# Side-chain changes in a minibinder against a Rhodobacterales lipoprotein

The starting design is a 64-residue helical minibinder that lays its first two helices against an ABC-type transport auxiliary lipoprotein component domain-containing protein from Rhodobacterales.

Target sequence: MMTLLPKALTLPLILTLAACSGESTRFLIEPAPTEAPVRLRVSSIEMREVVLPAYAADSQILAEGADGGLRPVKGAEWADGSAQAVTAQLARSLDLRSTASVAAEPWPLTEPADVRLEVRIDRMVARADGRFQLSGQYALASPDRKIRDSLTRFDLSAPLADEAPGAIAAAYAQTLDQLGRRIIATLQGR

Starting design: GEEEDKRKENEDAVSFASSLIKANGLSEEDYHIAVALAFFFGKDSKERQKIIYDYVEKKKKEMQ

Predicted complex (target, then binder):
């Protein structure tokens, strides 16, 4: 596979190739795709704003001390609007990883979405055992019964590299990735 | 209103992150890390885009 688009070759080769049977097809050089979108039976998902525990709604991430007490982690907090931020992050991920169009409420189209998704998080903590925990439940409701309505509990975790805010952000991100994969699997009927 | 402006700013950040991650062949996990870093440490759109960009550049170097 050749280098980037040949700037000098695009105009003269196009003219030449028309004469030669020709068709040196131009190759669009793109980075390798990471994964193909997962095919779903539904085409649209309305994502309700994520419900967070009170401390996370106030933009705090808690860490568990050796005594089991929970304390805010300085520097590991959303700048503002934590529920909206989590919602946007997860909705975009589901939209890009699947064949469904996913948008956060309010739903922008006249026809209702095939599925409404509601995520409720009840724990977002950096545990004393060196793992970040994300637990709660999500509901899938299909008014037109394109899929079975369901309520699914989850308890996800990812390792903390250290106690610094950046490591907490990364471990939290890994649990959101796991959550998105779980939701897609449920939408596939698994 | 102010709530709608916030949603738009969040959508701009996740859109920028997803586009840049895709363009560089990075993973969904990388998308989530870049966005989490931006939302934790970025105070405005400029800072968020810089954080996302810097993360992607770091990951590109690690892939070499």
């Amino acid at each position: 596979m050749m280098t980037l688009l040949p700037k000098a070759l695009t105009l003269p080769l196009i003219l030449t190739l028309a004469a030669c049977s020709g068709e040196s097809t131009r190759f669009l050089i793109e980075p390798a795709p990471t994964e193909a979108p997962v095919r779903l039976r539904v085409s649209s998902i309305e994502m309700r704003e994520v419900v967070l525990p009170a401390y996370a709604a106030d933009s705090q991430i808690l860490a568990e001390g050796a005594d089991g007490g929970l304390r805010p982690v300085k520097g590991a907090e959303w700048a503002d609007g934590s529920a909206q931020a989590v919602t946007a992050q997860l909705a975009r991920s589901l939209d890009l990883r699947s064949t469904a169009s996913v948008a956060a409420e309010p739903w922008p189209l006249t026809e209702p979405a095939d599925v409404r998704l509601e995520v409720r998080i009840d724990r977002m903590v950096a545990r004393a055992d060196g793992r970040f925990q994300l637990s709660g439940q999500y509901a899938l409701a299909s008014p037109d019964r394109k899929i079975r309505d369901s309520l699914t509990r989850f308890d996800l975790s990812a390792p903390l590299a250290d106690e610094a805010p950046g490591a907490i952000a990364a471990a939290y991100a890994q649990t959101l990735d796991q959550l998105g994969r779980r939701i897609i699997a449920t939408l596939q009927g698994r | 209103g102010e709530e709608e402006d916030k949603r738009k700013e969040n959508e701009d950040a996740v859109s920028f992150a997803s586009s840049l991650i895709k363009a560089n062949g990075l993973s969904e996990e990388d998308y989530h890390i870049a966005v989490a870093l931006a939302f934790f440490f970025g105070k405005d759109s400029k800072e968020r885009q810089k954080i996302i960009y810097d993360y992607v550049e770091k990951k590109k170097k690690e892939m070499q």

Binder helix 2 runs across two target helices, one bearing Gln89 and Ser93 and the other Ala169 and Ala173, and reaches the target loop around Trp78 with a cluster of phenylalanines. Binder helix 1 lies alongside, meeting the target from Asp80 and Gln84 to Arg92. All structures here are computed, and every effect on binding is a prediction rather than a measurement.

## 1. p.His32Arg

Binder His32, in helix 2, hydrogen-bonds to target Gln89 and Ser93 and rests against Ala173, Leu176 and Asp177. Per the model, binding after p.His32Arg moves sharply downward relative to the starting design, and histidine stays.

The variant cannot be placed on the target with confidence, so its contacts are unknown. Arginine could in principle pair with target Asp177, but it probably cannot reproduce the fit and hydrogen-bond geometry of the compact ring.

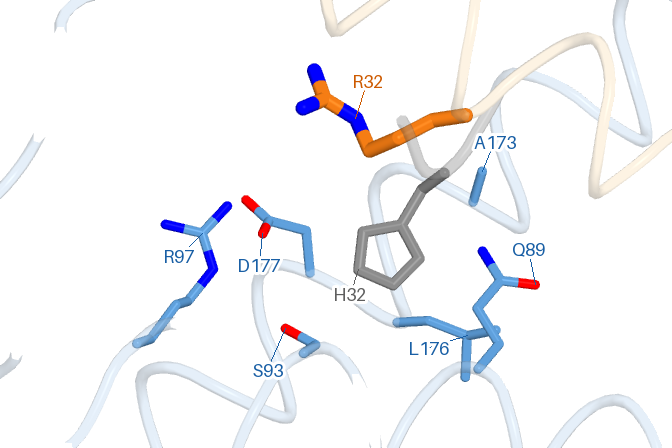
The p.His32Arg change, with the old side chain in gray, the new one in orange, and target Gln89, Ser93, Arg97, Ala173, Leu176 and Asp177 in blue. The close-ups each come from a single predicted structure, whose polar contacts are dashed; the text goes by what most predictions agree on, which may be fewer bonds.

## 2. p.Val14Tyr

Binder Val14, in helix 1, sits against target Ala88, Gln89 and Arg92. As a result of p.Val14Tyr, much of the predicted affinity is lost, and the change is dropped.

No reliable bound arrangement emerges. Valine presents a short, nonpolar side chain to the target helix, and a tyrosine ring likely needs more room than the gap offers.

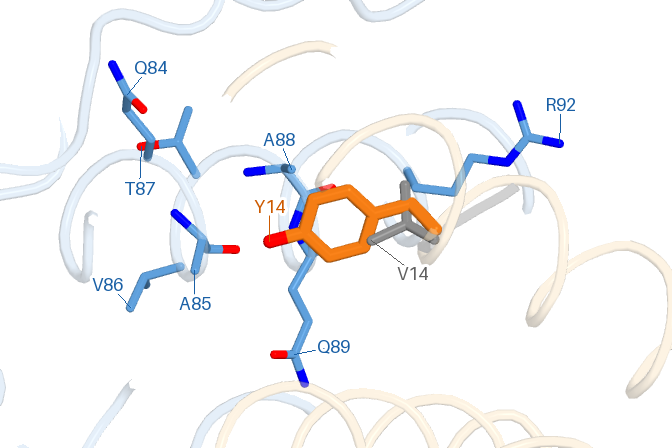
The p.Val14Tyr variant laid onto the earlier design's pose, near target Ala85, Ala88, Gln89 and Arg92.

## 3. p.His32Asn

Asparagine replaces binder His32, whose ring spans the target helices carrying Gln89 and Ser93 on one side and Ala173, Leu176 and Asp177 on the other. The p.His32Asn variant is predicted to engage the target far less strongly than the starting design, which remains the best design so far.

Its position on the target is uncertain. An amide can mimic some of histidine's hydrogen bonding but fills less space. Together with the arginine result, this suggests that the site depends on shape as well as polarity.

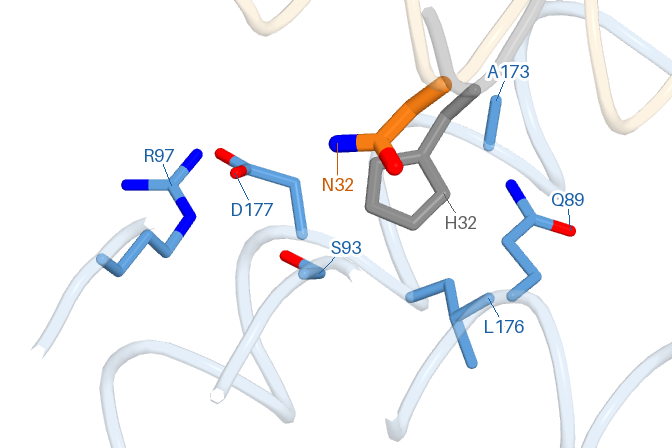
The p.His32Asn change among target Gln89, Ser93, Ala173, Leu176 and Asp177.

## 4. p.Phe40Lys

Binder Phe40, late in helix 2, nestles among target Ile61, Trp78, Ala169 and Tyr172. Introduced into this binder, p.Phe40Lys is a major setback for modelled binding, so phenylalanine is retained.

The model finds no dependable complex. Lysine lacks the broad face that suits this nonpolar patch, and drawing its charge out of water into such surroundings is probably costly.

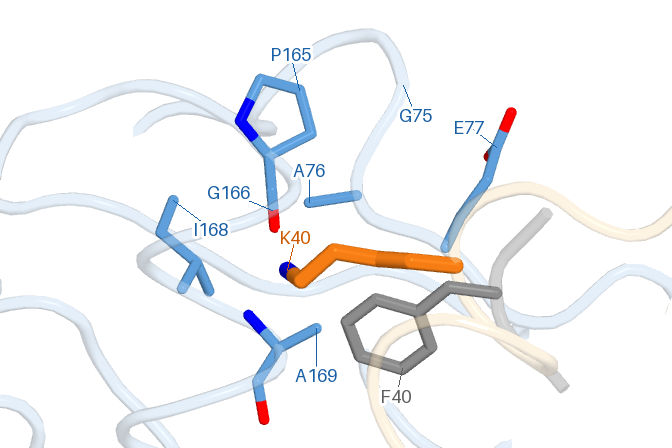
The p.Phe40Lys variant superimposed on the earlier design's pose, with target Ala76, Glu77, Pro165 and Ala169.

## 5. p.Val14Trp

Tryptophan takes the place of binder Val14, opposite target Ala88, Gln89 and Arg92. Computed binding after p.Val14Trp falls far below that of the best design so far, and valine stays.

As with tyrosine, the binder has no well-defined placement. Both results point to limited space, where a large ring would push the helices apart before its extra surface could help.

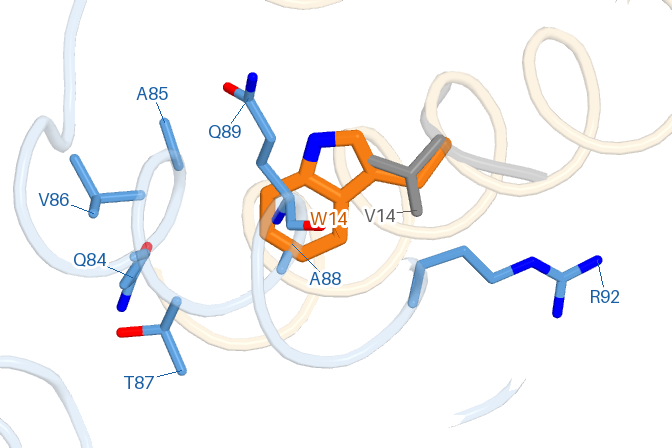
The p.Val14Trp variant laid onto the earlier design's pose, beside target Ala85, Ala88, Gln89 and Arg92.

## 6. p.Glu3Ile

Binder Glu3, near the start of helix 1, forms a hydrogen bond with target Gln84. With p.Glu3Ile, predicted affinity is neither appreciably gained nor lost, and the change is not carried forward.

Isoleucine makes no lasting contact with the target. The original hydrogen bond therefore seems to contribute little, as is common at the edge of an interface, where water competes for polar groups.

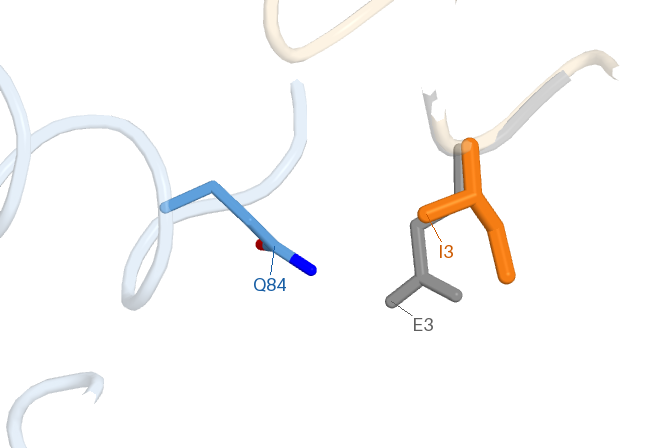
The p.Glu3Ile change beside target Gln84.

## 7. p.Ala36Ile

Binder Ala36, in helix 2, lies against target Ala169 and Tyr172. The p.Ala36Ile variant is expected to engage the target much less strongly than the best design so far, and is set aside.

No trustworthy pose is available to inspect. Alanine facing alanine lets two helices approach closely, and the branched isoleucine plausibly acts as a wedge between them.

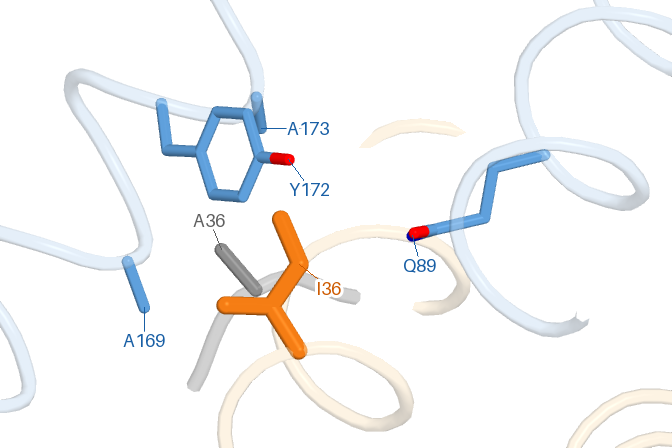
The p.Ala36Ile change with target Gln89, Ala169, Tyr172 and Ala173.

## 8. p.Asp12Met

Binder Asp12 belongs to helix 1 and has no persistent contact with the target. Introduced here, p.Asp12Met is an improvement for predicted binding. This variant becomes the best design so far, and Met12 is carried forward.

Methionine makes no regular contact either, so the interface does not explain the gain. The effect may be internal to the binder: methionine favors helices more than aspartate does, and the change removes a negative charge from an acid-rich stretch.

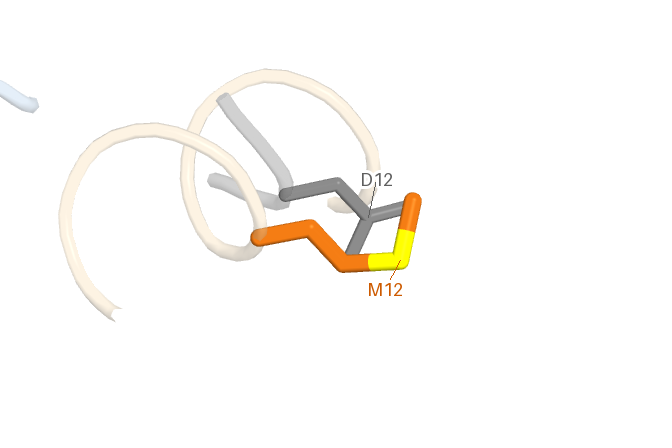
The p.Asp12Met change, with no target residue close enough to be drawn.

## 9. p.Lys6Asp

Binder Lys6, in helix 1, leans on target Asp80 and forms a salt bridge with it. Per the model, binding after p.Lys6Asp drops steeply relative to the Met12 design, and lysine is kept.

The aspartate only grazes target Gln84, and farther away binder Phe40 loses a contact with target Ala76. Reversing the charge likely turns an attraction to target Asp80 into a repulsion, although this variant cannot separate that penalty from the loss of the salt bridge.

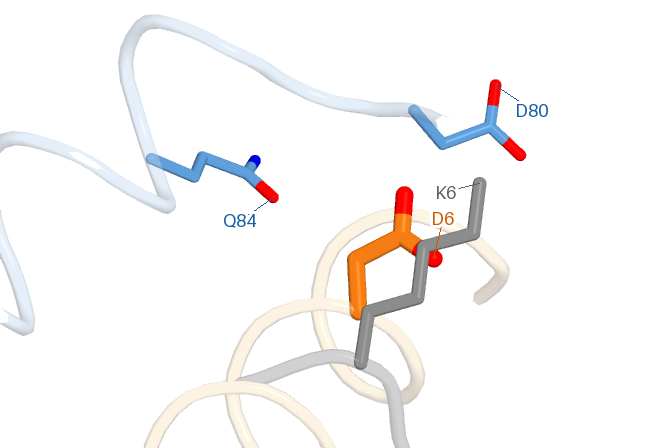
The p.Lys6Asp change near target Asp80 and Gln84.

## 10. p.Ile33Trp

Binder Ile33, in helix 2, covers target Ala170 and Ala173. As a result of p.Ile33Trp, a great deal of computed affinity is lost, and isoleucine remains.

The model cannot settle on a bound arrangement. The target's alanines probably offer a shallow surface close to the helix backbone, with no recess to receive an indole ring.

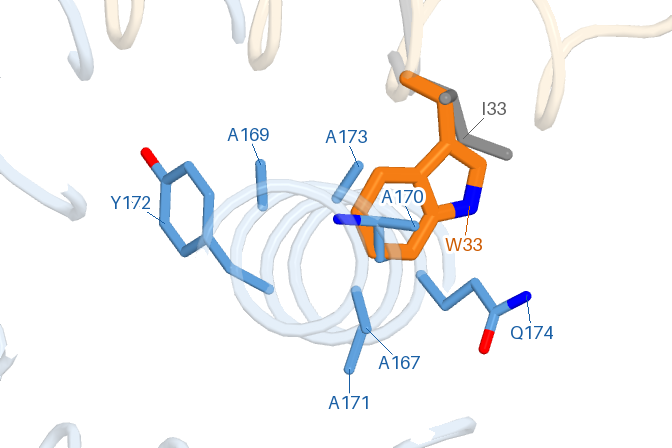
The p.Ile33Trp variant overlaid on the earlier design's pose, with target Ala169, Ala170, Ala173 and Gln174.

## 11. p.Val14Ile

Isoleucine adds a single carbon to binder Val14, which touches target Ala88, Gln89 and Arg92. In the prediction, the p.Val14Ile variant engages the target less strongly than the best design so far, and it is not adopted.

Isoleucine reaches the same target residues, but binder Phe40 no longer meets target Ala76. Even this modest enlargement may disturb how the binder sits. The loss is milder than with either aromatic residue, consistent with a tight size limit.

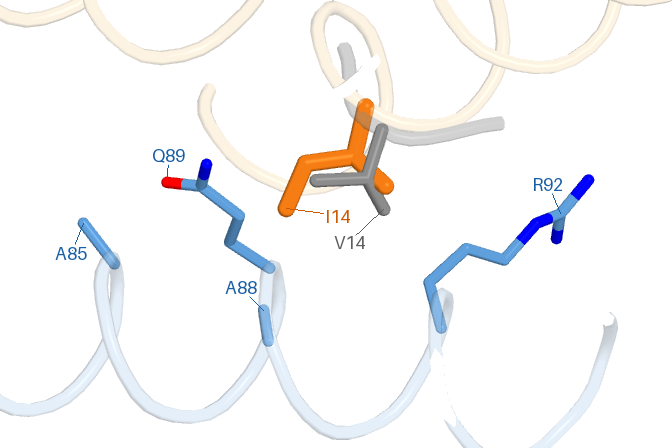
The p.Val14Ile change against target Ala85, Ala88, Gln89 and Arg92.

## 12. p.Ile33Leu

Leucine matches binder Ile33 in size but presents a different branching pattern to target Ala170 and Ala173. In this binder, p.Ile33Leu is a large setback for predicted binding, and the change is discarded.

Leucine keeps the contact with target Ala170 but loses Ala173, and the binder shifts. Binder Lys6 stops resting on target Asp80, and binder Glu29 loses both its hydrogen bond and its packing with target Gln174. Taken with the tryptophan result, this suggests that isoleucine's particular shape helps set the position of helix 2.

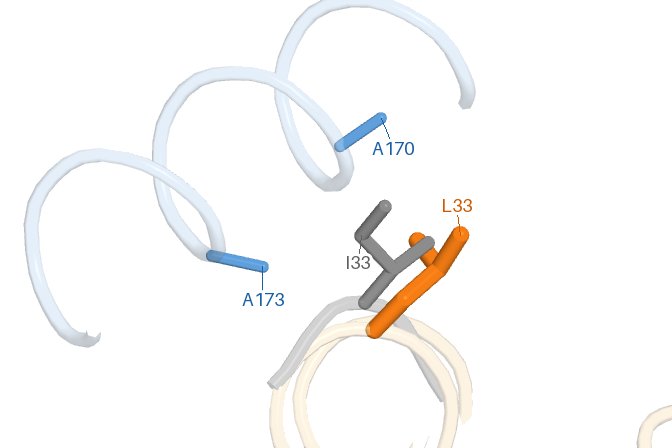
The p.Ile33Leu change beside target Ala170 and Ala173.

## 13. p.Phe41Arg

Binder Phe41, in helix 2, lies over target Pro165 and Gly166. Modelled binding after p.Phe41Arg moves far downward from the best design so far, so phenylalanine stays.

Arginine merely brushes target Gly166, and a new contact between binder Leu37 and target Ala169 does not compensate. Proline and glycine offer an uncharged platform that a flat ring probably covers better than a flexible, charged chain.

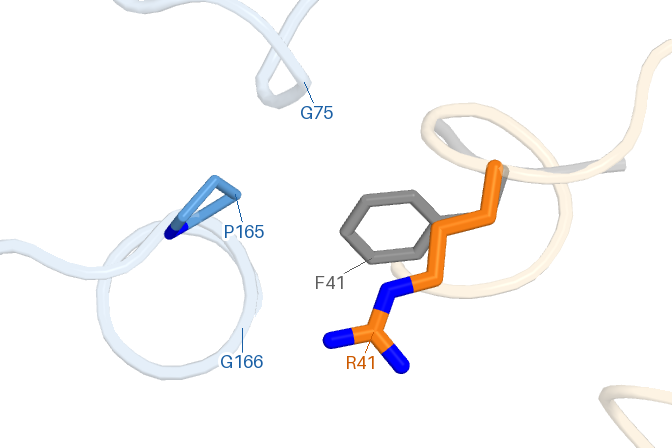
The p.Phe41Arg change with target Gly75, Pro165 and Gly166.

## 14. p.Glu3Val

In the best design so far, binder Glu3 makes only glancing contact with target Gln84. As a result of p.Glu3Val, expected affinity is essentially unchanged, and glutamate is retained.

Valine touches target Gln84 just as lightly. Like the isoleucine variant, it suggests that this tip of helix 1 has little influence on recognition.

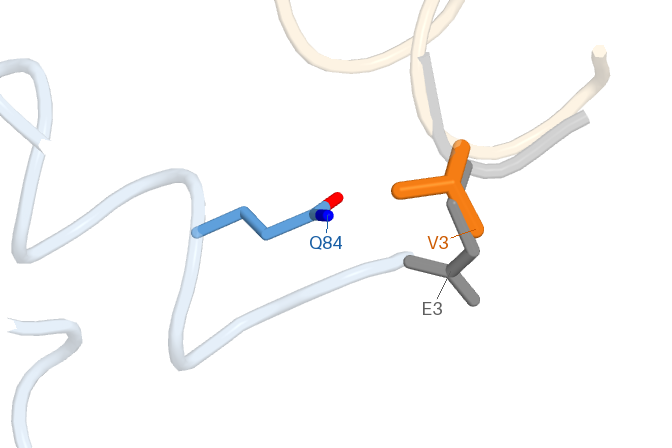
The p.Glu3Val change near target Gln84.

## 15. p.Ser18Glu

Binder Ser18, in helix 1, hydrogen-bonds to target Arg92 and sits against both that residue and target Leu96. The p.Ser18Glu variant is predicted to engage the target far less strongly than the best design so far, and serine is kept.

The modelled complex is too uncertain to show contacts. Although glutamate could form a salt bridge with arginine, it probably lacks the room to do so where the much smaller serine already reaches the target.

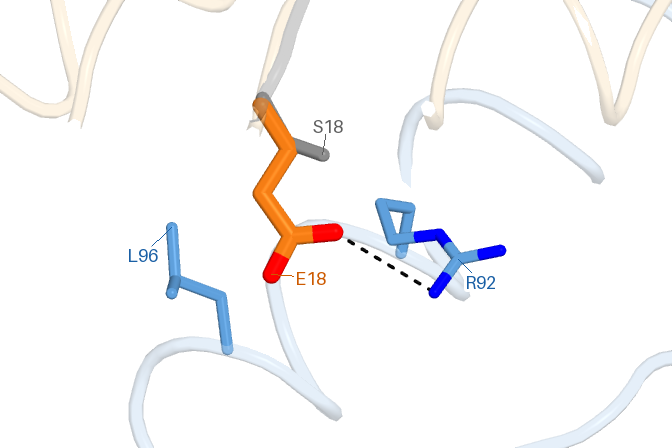
The p.Ser18Glu change beside target Arg92 and Leu96.

## 16. p.Glu28Val

Binder Glu28, early in helix 2, hydrogen-bonds to target Ser93 and lies against Ser93 and Arg97. Introduced into this binder, p.Glu28Val is a large improvement for predicted binding, and it is kept alongside Met12.

Valine gives up the hydrogen bond but still touches both target residues. Binder Lys22 and Tyr31 now reach target Leu96, and binder Ser15 replaces Ser18 in hydrogen-bonding to target Arg92. Packing is lost between binder Lys6 and target Asp80, and between binder Ala36 and target Tyr172. A compact, nonpolar side chain may be cheaper to bury and may let this end of the binder settle closer around target Leu96.

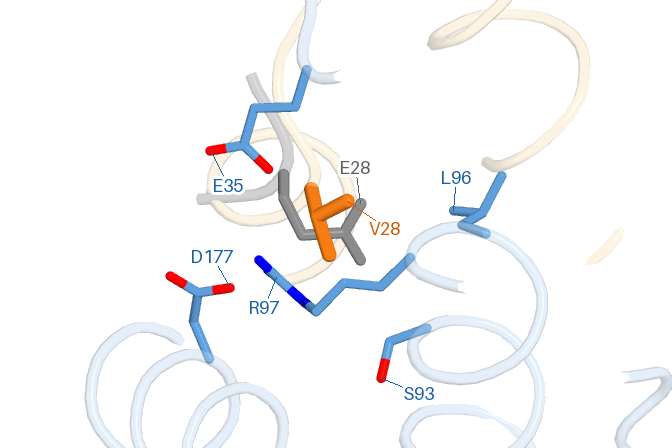
The p.Glu28Val change with target Ser93, Leu96 and Arg97.

## The resulting design

The best design overall is p.Asp12Met/p.Glu28Val, which is predicted to bind far better than the start and has a confidently modelled interface.

Final sequence: GEEEDKRKENEMAVSFASSLIKANGLSVEDYHIAVALAFFFGKDSKERQKIIYDYVEKKKKEMQ

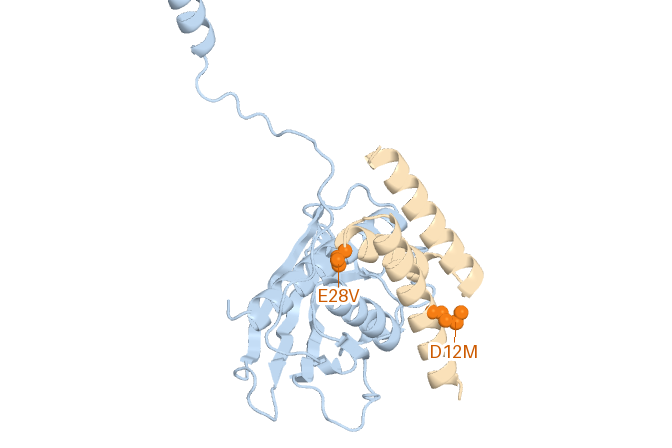
The whole final complex, with the target in pale blue, the binder in pale orange, and the side chains changed by p.Asp12Met/p.Glu28Val as orange spheres.

## What this target wants from a binder

The predictions favor a closely fitted binder helix 2. They prefer histidine at position 32 between the target helices, isoleucine at 33 and a small alanine at 36 against the target's alanine-rich face, and phenylalanines at 40 and 41 on the nonpolar surfaces around target Trp78 and Pro165. At binder position 28, compact valine is favored over glutamate, even beside target Arg97.

On binder helix 1, they favor small side chains near target Arg92, namely valine at 14 and serine at 18. Methionine is preferred to aspartate at 12, away from the interface, while position 3 tolerates both replacements tried. Lysine is preferred to aspartate at 6, although its contact with target Asp80 fades in the final design, so avoiding a negative charge there may matter more than keeping the salt bridge.

The changes to avoid, by these predictions, are added bulk at binder positions 14, 18, 33 and 36, charged replacements for the rings at 40 and 41, and even seemingly conservative substitutions at 14, 32 and 33.